# Fitting a nanobody to the ChsH2 OB-fold domain

The surface this nanobody covers is made of loops, a short helix and a few strand residues, with exposed hydrophobic side chains among charged ones. It belongs to a ChsH2 C-terminal OB-fold domain-containing protein from Bacillales. All structures and binding changes here are computed predictions, not observations.

Target: MAMVQVYECTQCEKKFAQQKWICPKCKNTEFHIKEVSGEGKVFSFTTIHVSSQEFSHLTPYSVALVDLQDGVRLTGRIMEKVEINDKVKCISNEDNTFVFEKISGIAGN

Starting nanobody: QVQLQESGGGLVQAGGSLRLSCAASGSISADNVMGWYRQAPGKEREFVAAIIFRVVTRYADSVKGRFTISRDNAKNTVYLQMNSLKPEDTAVYYCAVLDLLNPSLSYWGQGTQVTVSS

Predicted starting complex, target first:
């Protein structure tokens, strides 16, 4: 599981997925980087399909809003079919591109 | 904008191994898919293996357990390690880069011949 870097306001401790210049809650301008769990759940998603048979092995592909356990919401890529509230974990965060996979608790019964 | 050059093909006996390389020129984002397709004479080009978003791997059923795809991000190069080769693996192997959000935007190499003798 890959950890997720967030920006935490040094005054009010609110966390953001993207760097902020001014904290929208308390107007503080100082942040530090914190690593948080990459576990979360799907808040919303859209599934992208390709019509070409040649590329059909690369789908289903979903773009999802994922709520991390610490309350940070970010956009992720998931190379499998998902539903709202599915539990997921981050497997990559290179170049601010977040990739998630489902946490299988009941997939096989 | 992206140019791809395959290498590493050749003639090998059944049961042997080959390692294909594909070097990409230009910038490839984390949102791209890098992969391998193959085409035997008289057949349509078929999927072999891919690395998606630099981390997720997919394989055609016919090559699972025998082929391994990997990537060297520093060299912008993808590899296909082919073990336990069979005559039915004989084909021209193509490297591809594509964008799942815009699949009409794809780049293909010129291909490298792999021939597996009985």
């Amino acid at each position: 599981m890959a950890m997720v870097q967030v920006y935490e306001c040094t005054q009010c401790e609110k966390k953001f997925a993207q760097q902020k210049w001014i904290c929208p809650k308390c107007k503080n301008t100082e942040f530090h980087i914190k690593e948080v769990s990459g576990e979360g759940k799907v808040f919303s998603f859209t599934t992208i399909h390709v019509s070409s048979q040649e590329f059909s092995h690369l789908t289903p592909y979903s773009v999802a809003l994922v709520d991390l356990q610490d309350g940070v919401r970010l956009t992720g890529r998931i190379m499998e079919k998902v539903e709202i509230n599915d539990k997921v974990k981050c497997i990559s965060n290179e170049d601010n591109t977040f990739v998630f996979e489902k946490i299988s608790g009941i997939a096989g019964n | 904008q992206v140019q791809l050059q395959e290498s590493g093909g050749g003639l090998v006996q059944a049961g042997g191994s080959l390692r294909l390389s594909c070097a990409a020129s230009g910038s490839i984002s984390a949102d791209n898919v890098m992969g391998w397709y193959r085409q035997a004479p008289g057949k349509e080009r078929e999927f072999v293996a891919a690395i998606i978003f630099r981390v997720v791997t997919r394989y055609a059923d016919s090559v699972k357990g025998r082929f391994t795809i990997s990537r060297d991000n520093a060299k912008n190069t993808v590899y296909l390690q082919m073990n336990s080769l069979k005559p039915e693996d004989t084909a021209v192997y193509y490297c591809a880069v594509l964008d799942l959000l815009n699949p009409s935007l794809s780049y293909w190499g010129q291909g490298t011949q792999v021939t597996v003798s009985s």

The binder's CDR2 covers target M79 and V99 and reaches the acidic pair E94 and D95. CDR3 lies against target F55, L58 and Y61, while the framework meets target E54, F55 and H57. Each candidate is built from the best design so far, the parent, and its mutations carry forward only if it becomes the new parent. Mutations always refer to the binder.

## CDR2 and the target's strands

Candidate 1, with A50H, V55W and P103V, is expected to be a much weaker binder. In the parent, A50 grazes target L58, V55 rests on target I91, S92 and V99, and P103 meets target V50 and F55. Tryptophan may be too bulky for valine's site, but there is no reliable pose to check.

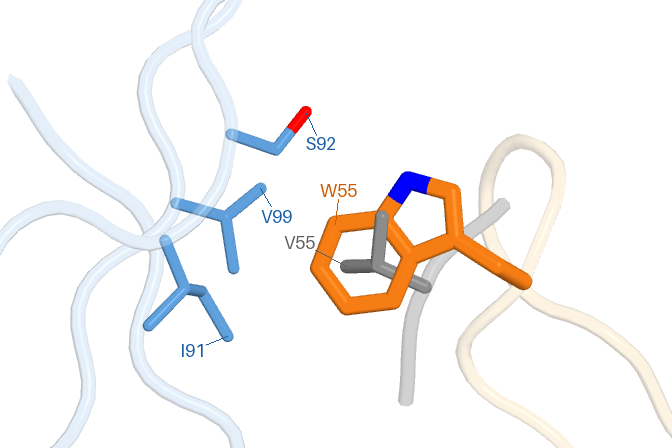
V55W beside target I91, S92 and V99, with the old side chain gray, the new one orange and target residues blue. Dashes in these pictures mark polar contacts in a single prediction; the discussion ignores those that don't recur across predictions.

With V55Q, R58Q and L101H in candidate 2, predicted affinity decreases. Polar groups replace the hydrophobic side chains against target V99 and I48, and the arginine that hydrogen-bonds to the backbone of target H57 and M79 is gone. Where the new residues settle is uncertain.

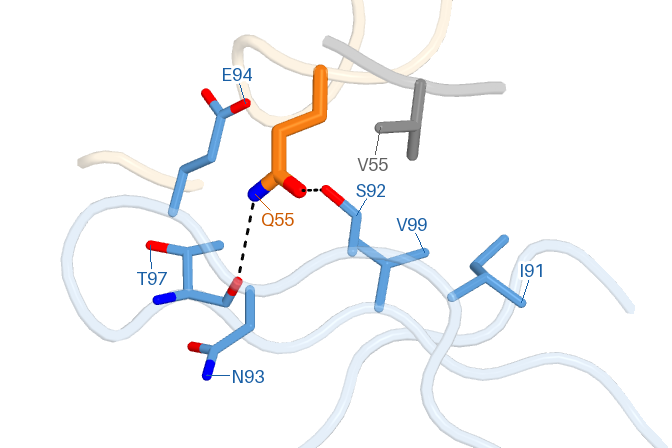
V55Q near target I91, S92 and V99.

Candidate 3 combines A30L, F53Y and L100R, which together are predicted to be harmful. The parent's A30 skims target E94, D95 and T97, while its F53 and L100 share target Y61 and M79. Adding a hydroxyl and a charge to that greasy patch could be costly, though no dependable structure emerges.

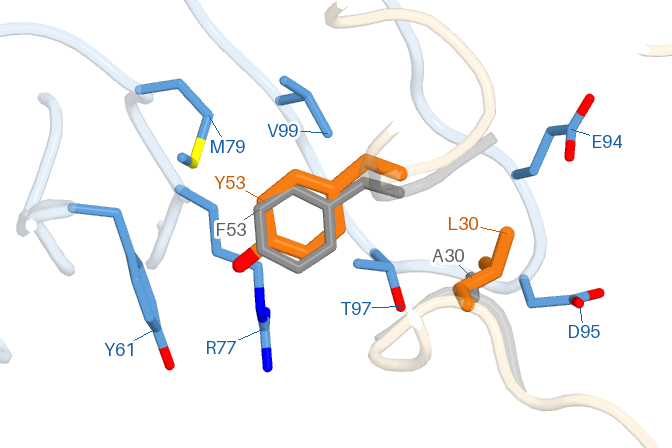
F53Y and A30L with target Y61, R77, M79, E94 and D95.

A30R, R54Y and R58Q, in candidate 4, lower predicted affinity. Tyrosine cannot reproduce binder R54's salt bridges to target E94 and D95, and a new arginine nearby apparently does not rescue the set. The binding geometry is unresolved.

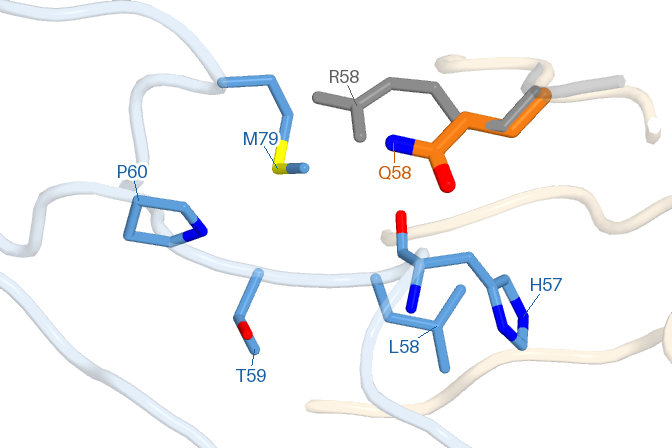
R58Q beside target H57, T59 and M79.

## The patch around target Y61 and M79

Candidate 5 carries F53K, L98V and L101G and is expected to bind more weakly. Binder K53 touches target T97 and V99 but gives up Y61, R77 and M79, plausibly because lysine is a poor neighbor for arginine and methionine. Binder V98 keeps target F55 and adds L58, while glycine loses target I48. The salt bridge to target D95 also disappears.

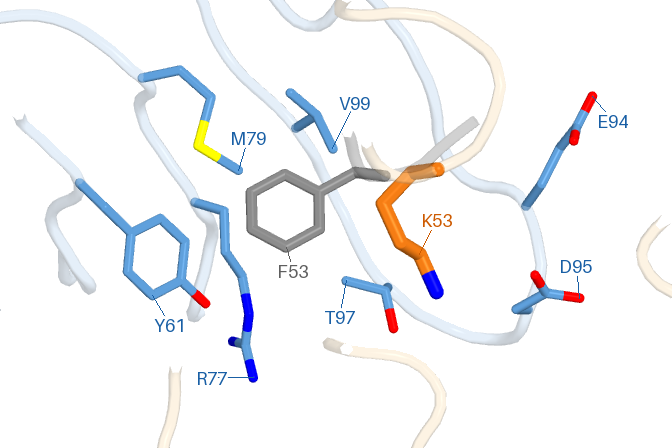
F53K among target Y61, R77, M79, T97 and V99.

For candidate 6, R54H, R58N and L101W are predicted to be harmful. Two arginines that supplied salt bridges and backbone hydrogen bonds become shorter, largely neutral residues, and a big ring replaces the leucine on target I48. Without a trustworthy pose, the cause stays open.

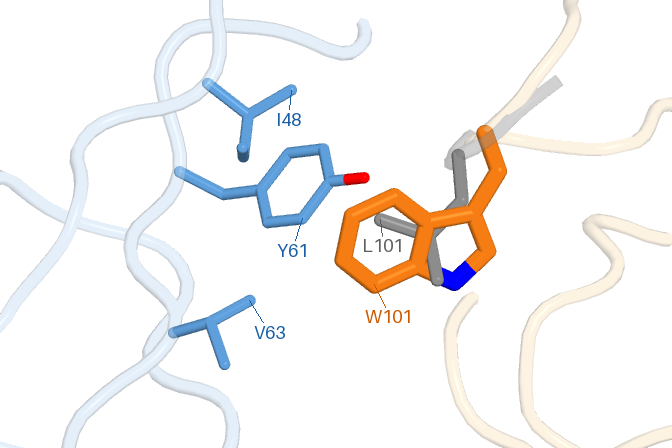
L101W near target I48, Y61 and V63.

Candidate 7 has R54N, L98W and L100I, and its predicted affinity decreases. Binder W98 adds target L58 to its F55 contact, while binder I100 loses L58 but keeps target Y61 and M79. Binder N54 offers only a hydrogen bond to target E94, so the lost charge pairing is a reasonable suspect.

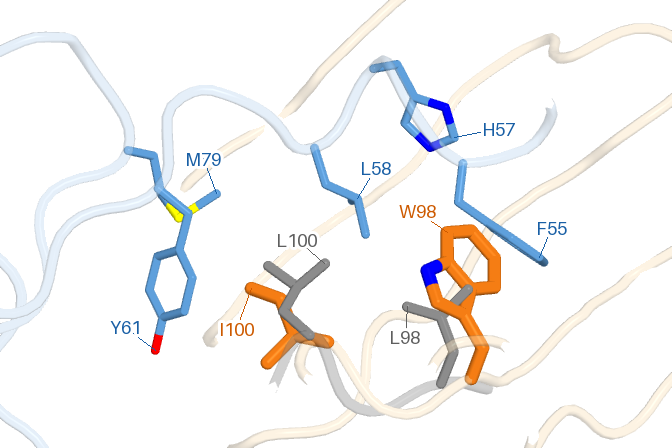
L100I and L98W with target F55, L58, Y61 and M79.

D31N, F53I and L101H, in candidate 8, are predicted to be harmless but no improvement, so the parent stays. Binder N31 holds target R77 by a hydrogen bond in place of a salt bridge. Binder I53 keeps target R77 and V99 but leaves M79 and Y61, and binder H101 hydrogen-bonds to that tyrosine, perhaps compensating.

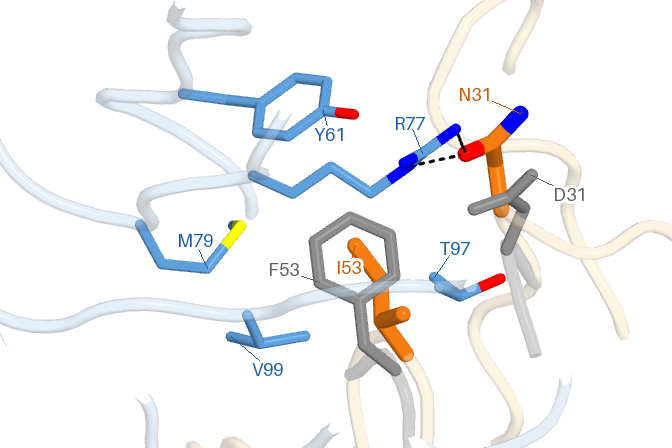
F53I and D31N with target Y61, R77, M79 and V99.

Candidate 9, with A30S, A50Q and V56T, is expected to be a far weaker binder. The parent's alanines make only glancing contact, and its V56 sits against target M79. All three replacements are more polar and may be costly to bury, but the complex cannot be placed with confidence.

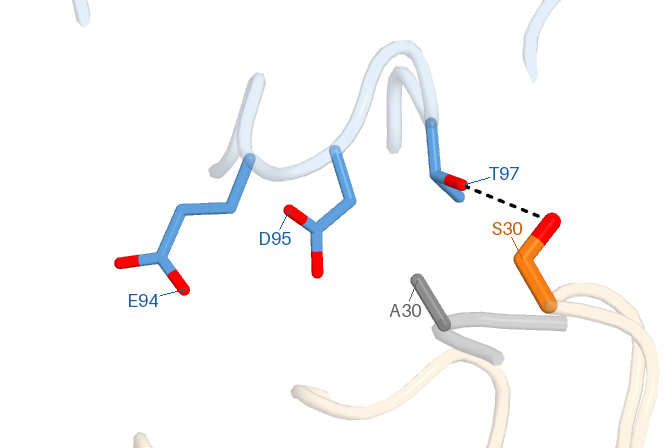
A30S near target E94, D95 and T97.

In candidate 10, F53W, L100S and P103W leave predicted affinity about the same, and the parent is kept. Binder W53 retains phenylalanine's partners and adds target I78. Binder S100 trades hydrophobic packing for a backbone hydrogen bond to target Y61, while binder W103 spreads onto target L58, T59 and Y61, possibly covering for the missing leucine.

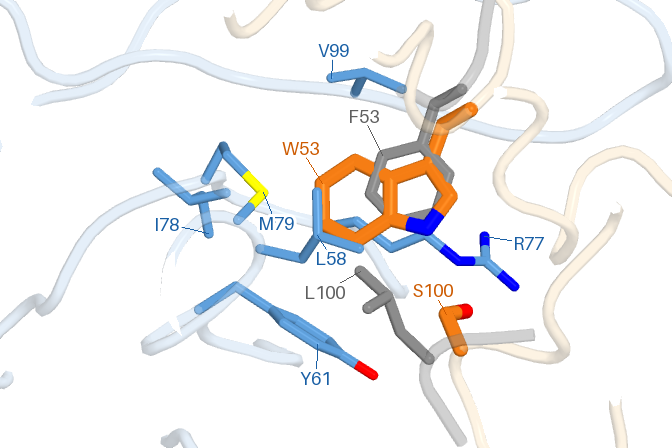
F53W and L100S with target L58, Y61, I78 and M79.

## CDR2 and its polar partners

Candidate 11 brings R54N, R58L and L100I, and predicted affinity decreases sharply, with no credible pose. It shares two mutations with candidate 7, which fares less badly. That casts suspicion on R58L, since a leucine side chain cannot hydrogen-bond to the target backbone, although the two candidates also differ at position 98.

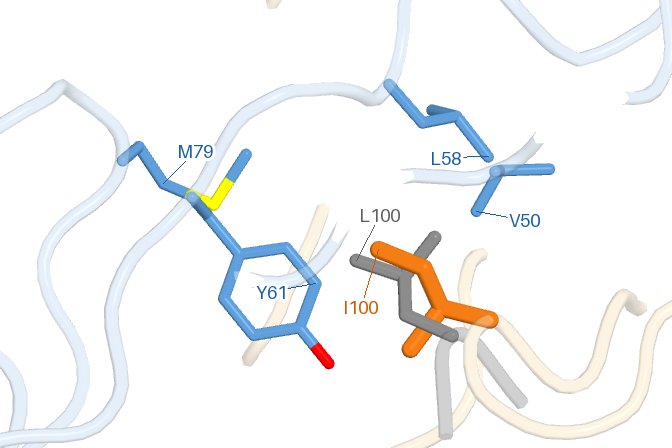
L100I among target V50, L58, Y61 and M79.

A30G, F53Y and V55Y, in candidate 12, are predicted to be very harmful. The parent's F53 and V55 both lean on target V99, so two tyrosines might crowd that spot. The model is too unsure of the arrangement to say.

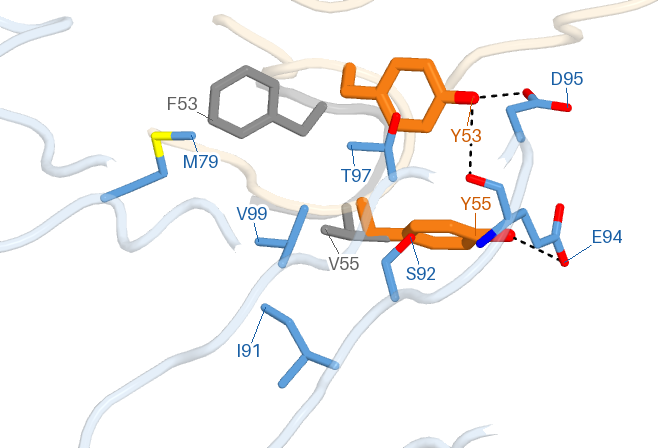
F53Y and V55Y near target M79, I91, S92 and V99.

Candidate 13, with F53H, R58Q and L98P, is expected to bind much more weakly. Its contacts are undetermined, but histidine is more polar than the ring it replaces, glutamine lacks arginine's reach, and proline could distort CDR3 where it meets target F55.

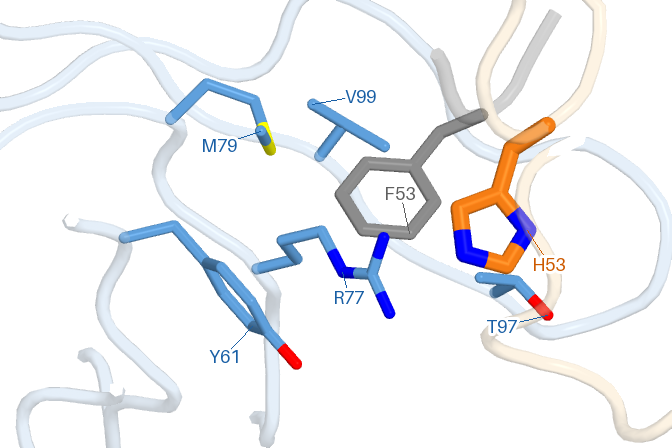
F53H beside target Y61, R77, M79 and V99.

With R54K, L100I and S106T in candidate 14, predicted affinity increases, and this becomes the parent. Binder K54 keeps a salt bridge to target D95, though not E94. Binder I100 holds target L58, Y61 and M79, binder T106 brushes target F55, and binder F53 gains target T97. However, binder D31 loses its salt bridge to target R77, and binder Y37 its hydrogen bond to target E54, so the contacts do not readily explain the gain.

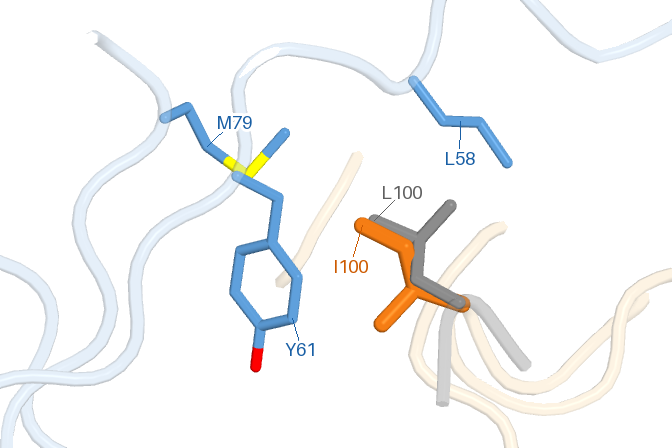
L100I against target L58, Y61 and M79.

## The target's short helix and its neighbors

Candidate 15 adds V33Y, I52L and P103A, a set predicted to be strongly harmful. Binder Y33 and L52 keep their predecessors' partners, both meeting target L58. Binder A103 no longer reaches target F55, and contacts from binder I100 to target L58 and binder V55 to target I91 vanish. The D31 and Y37 interactions just lost by the binder return, suggesting that packing matters more here.

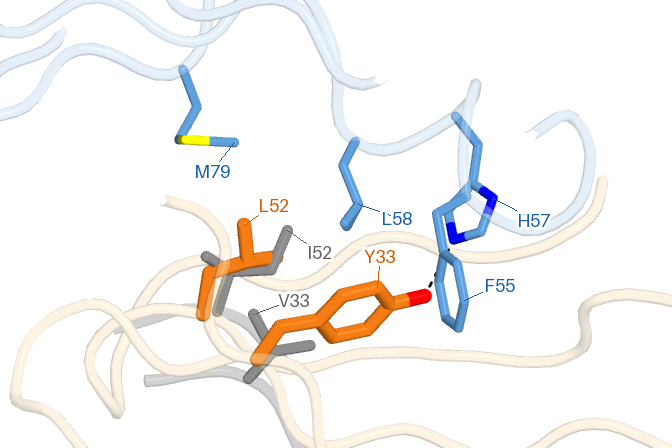
I52L and V33Y with target F55, H57, L58 and M79.

Candidate 16, with A50F, P103V and L105R, is expected to be a stronger binder and becomes the parent. Where alanine only grazed target H57, binder F50 lies against H57 and L58. Binder V103 touches target V50 as well as F55, and binder R105 has no lasting contact. Binder Y37 and R58 also gain hydrogen bonds to the target backbone. A nonpolar ring may fill the space beside the helix better than the histidine and glutamine tried earlier, but no candidate isolates it.

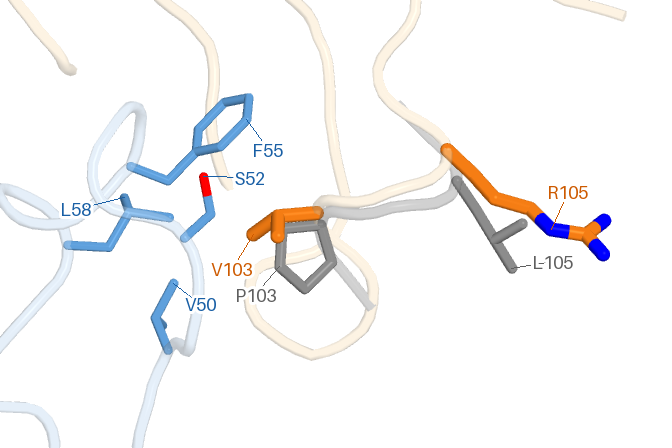
P103V and L105R with target V50, S52, F55 and L58.

In candidate 17, F50V, F53E and I100W greatly decrease predicted affinity. Binder V50 still meets the helix, binder E53 forms a salt bridge with target R77 and a hydrogen bond with Y61, and binder W100 leaves target M79 while gaining I48 and V50. Neither position 53 nor 100 now covers that methionine, and the new polar bonds may not repay the cost of burying a charge.

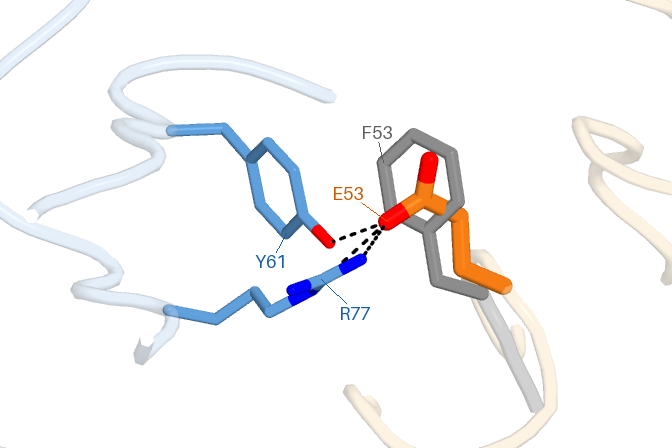
F53E beside target Y61 and R77, with the old binder laid onto the new pose.

## The whole interface

The best design is candidate 16, carrying A50F, R54K, L100I, P103V, L105R and S106T. It is expected to be a much stronger binder than the start, and its modelled interface is moderately confident.

Final nanobody: QVQLQESGGGLVQAGGSLRLSCAASGSISADNVMGWYRQAPGKEREFVAFIIFKVVTRYADSVKGRFTISRDNAKNTVYLQMNSLKPEDTAVYYCAVLDILNVSRTYWGQGTQVTVSS

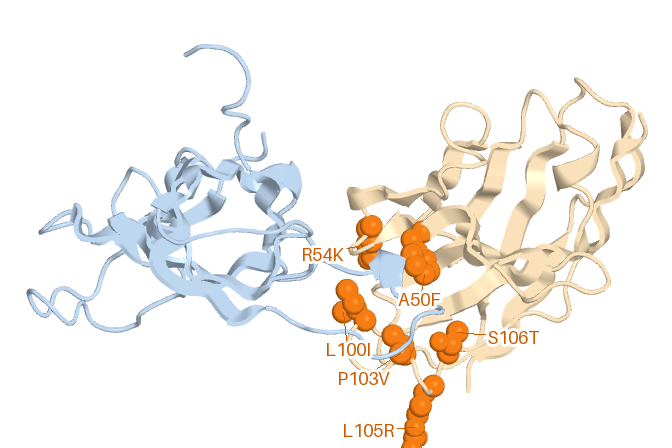
The final complex, with the target pale blue, the binder pale orange and side chains that differ from the start as orange spheres.

Since mutations always come in groups, preferences at single positions are inferences. The predictions favor hydrophobic cover over target F55, L58, Y61 and M79, supplied by binder F50, I52, F53, L98, I100 and V103. Isoleucine or tryptophan at binder position 53 appears tolerable in suitable company. Around that core, they favor a positive residue at binder position 54 facing target D95, a compact valine at 55 against the strands, and arginine at 58 to reach the target backbone.

They argue against polar or charged residues at binder position 53, including tyrosine, as well as polar residues at 50, neutral ones at 54, larger ones at 55, and replacing R58 or L98. Extra polar bonds look like a poor trade when they cost hydrophobic packing on this surface.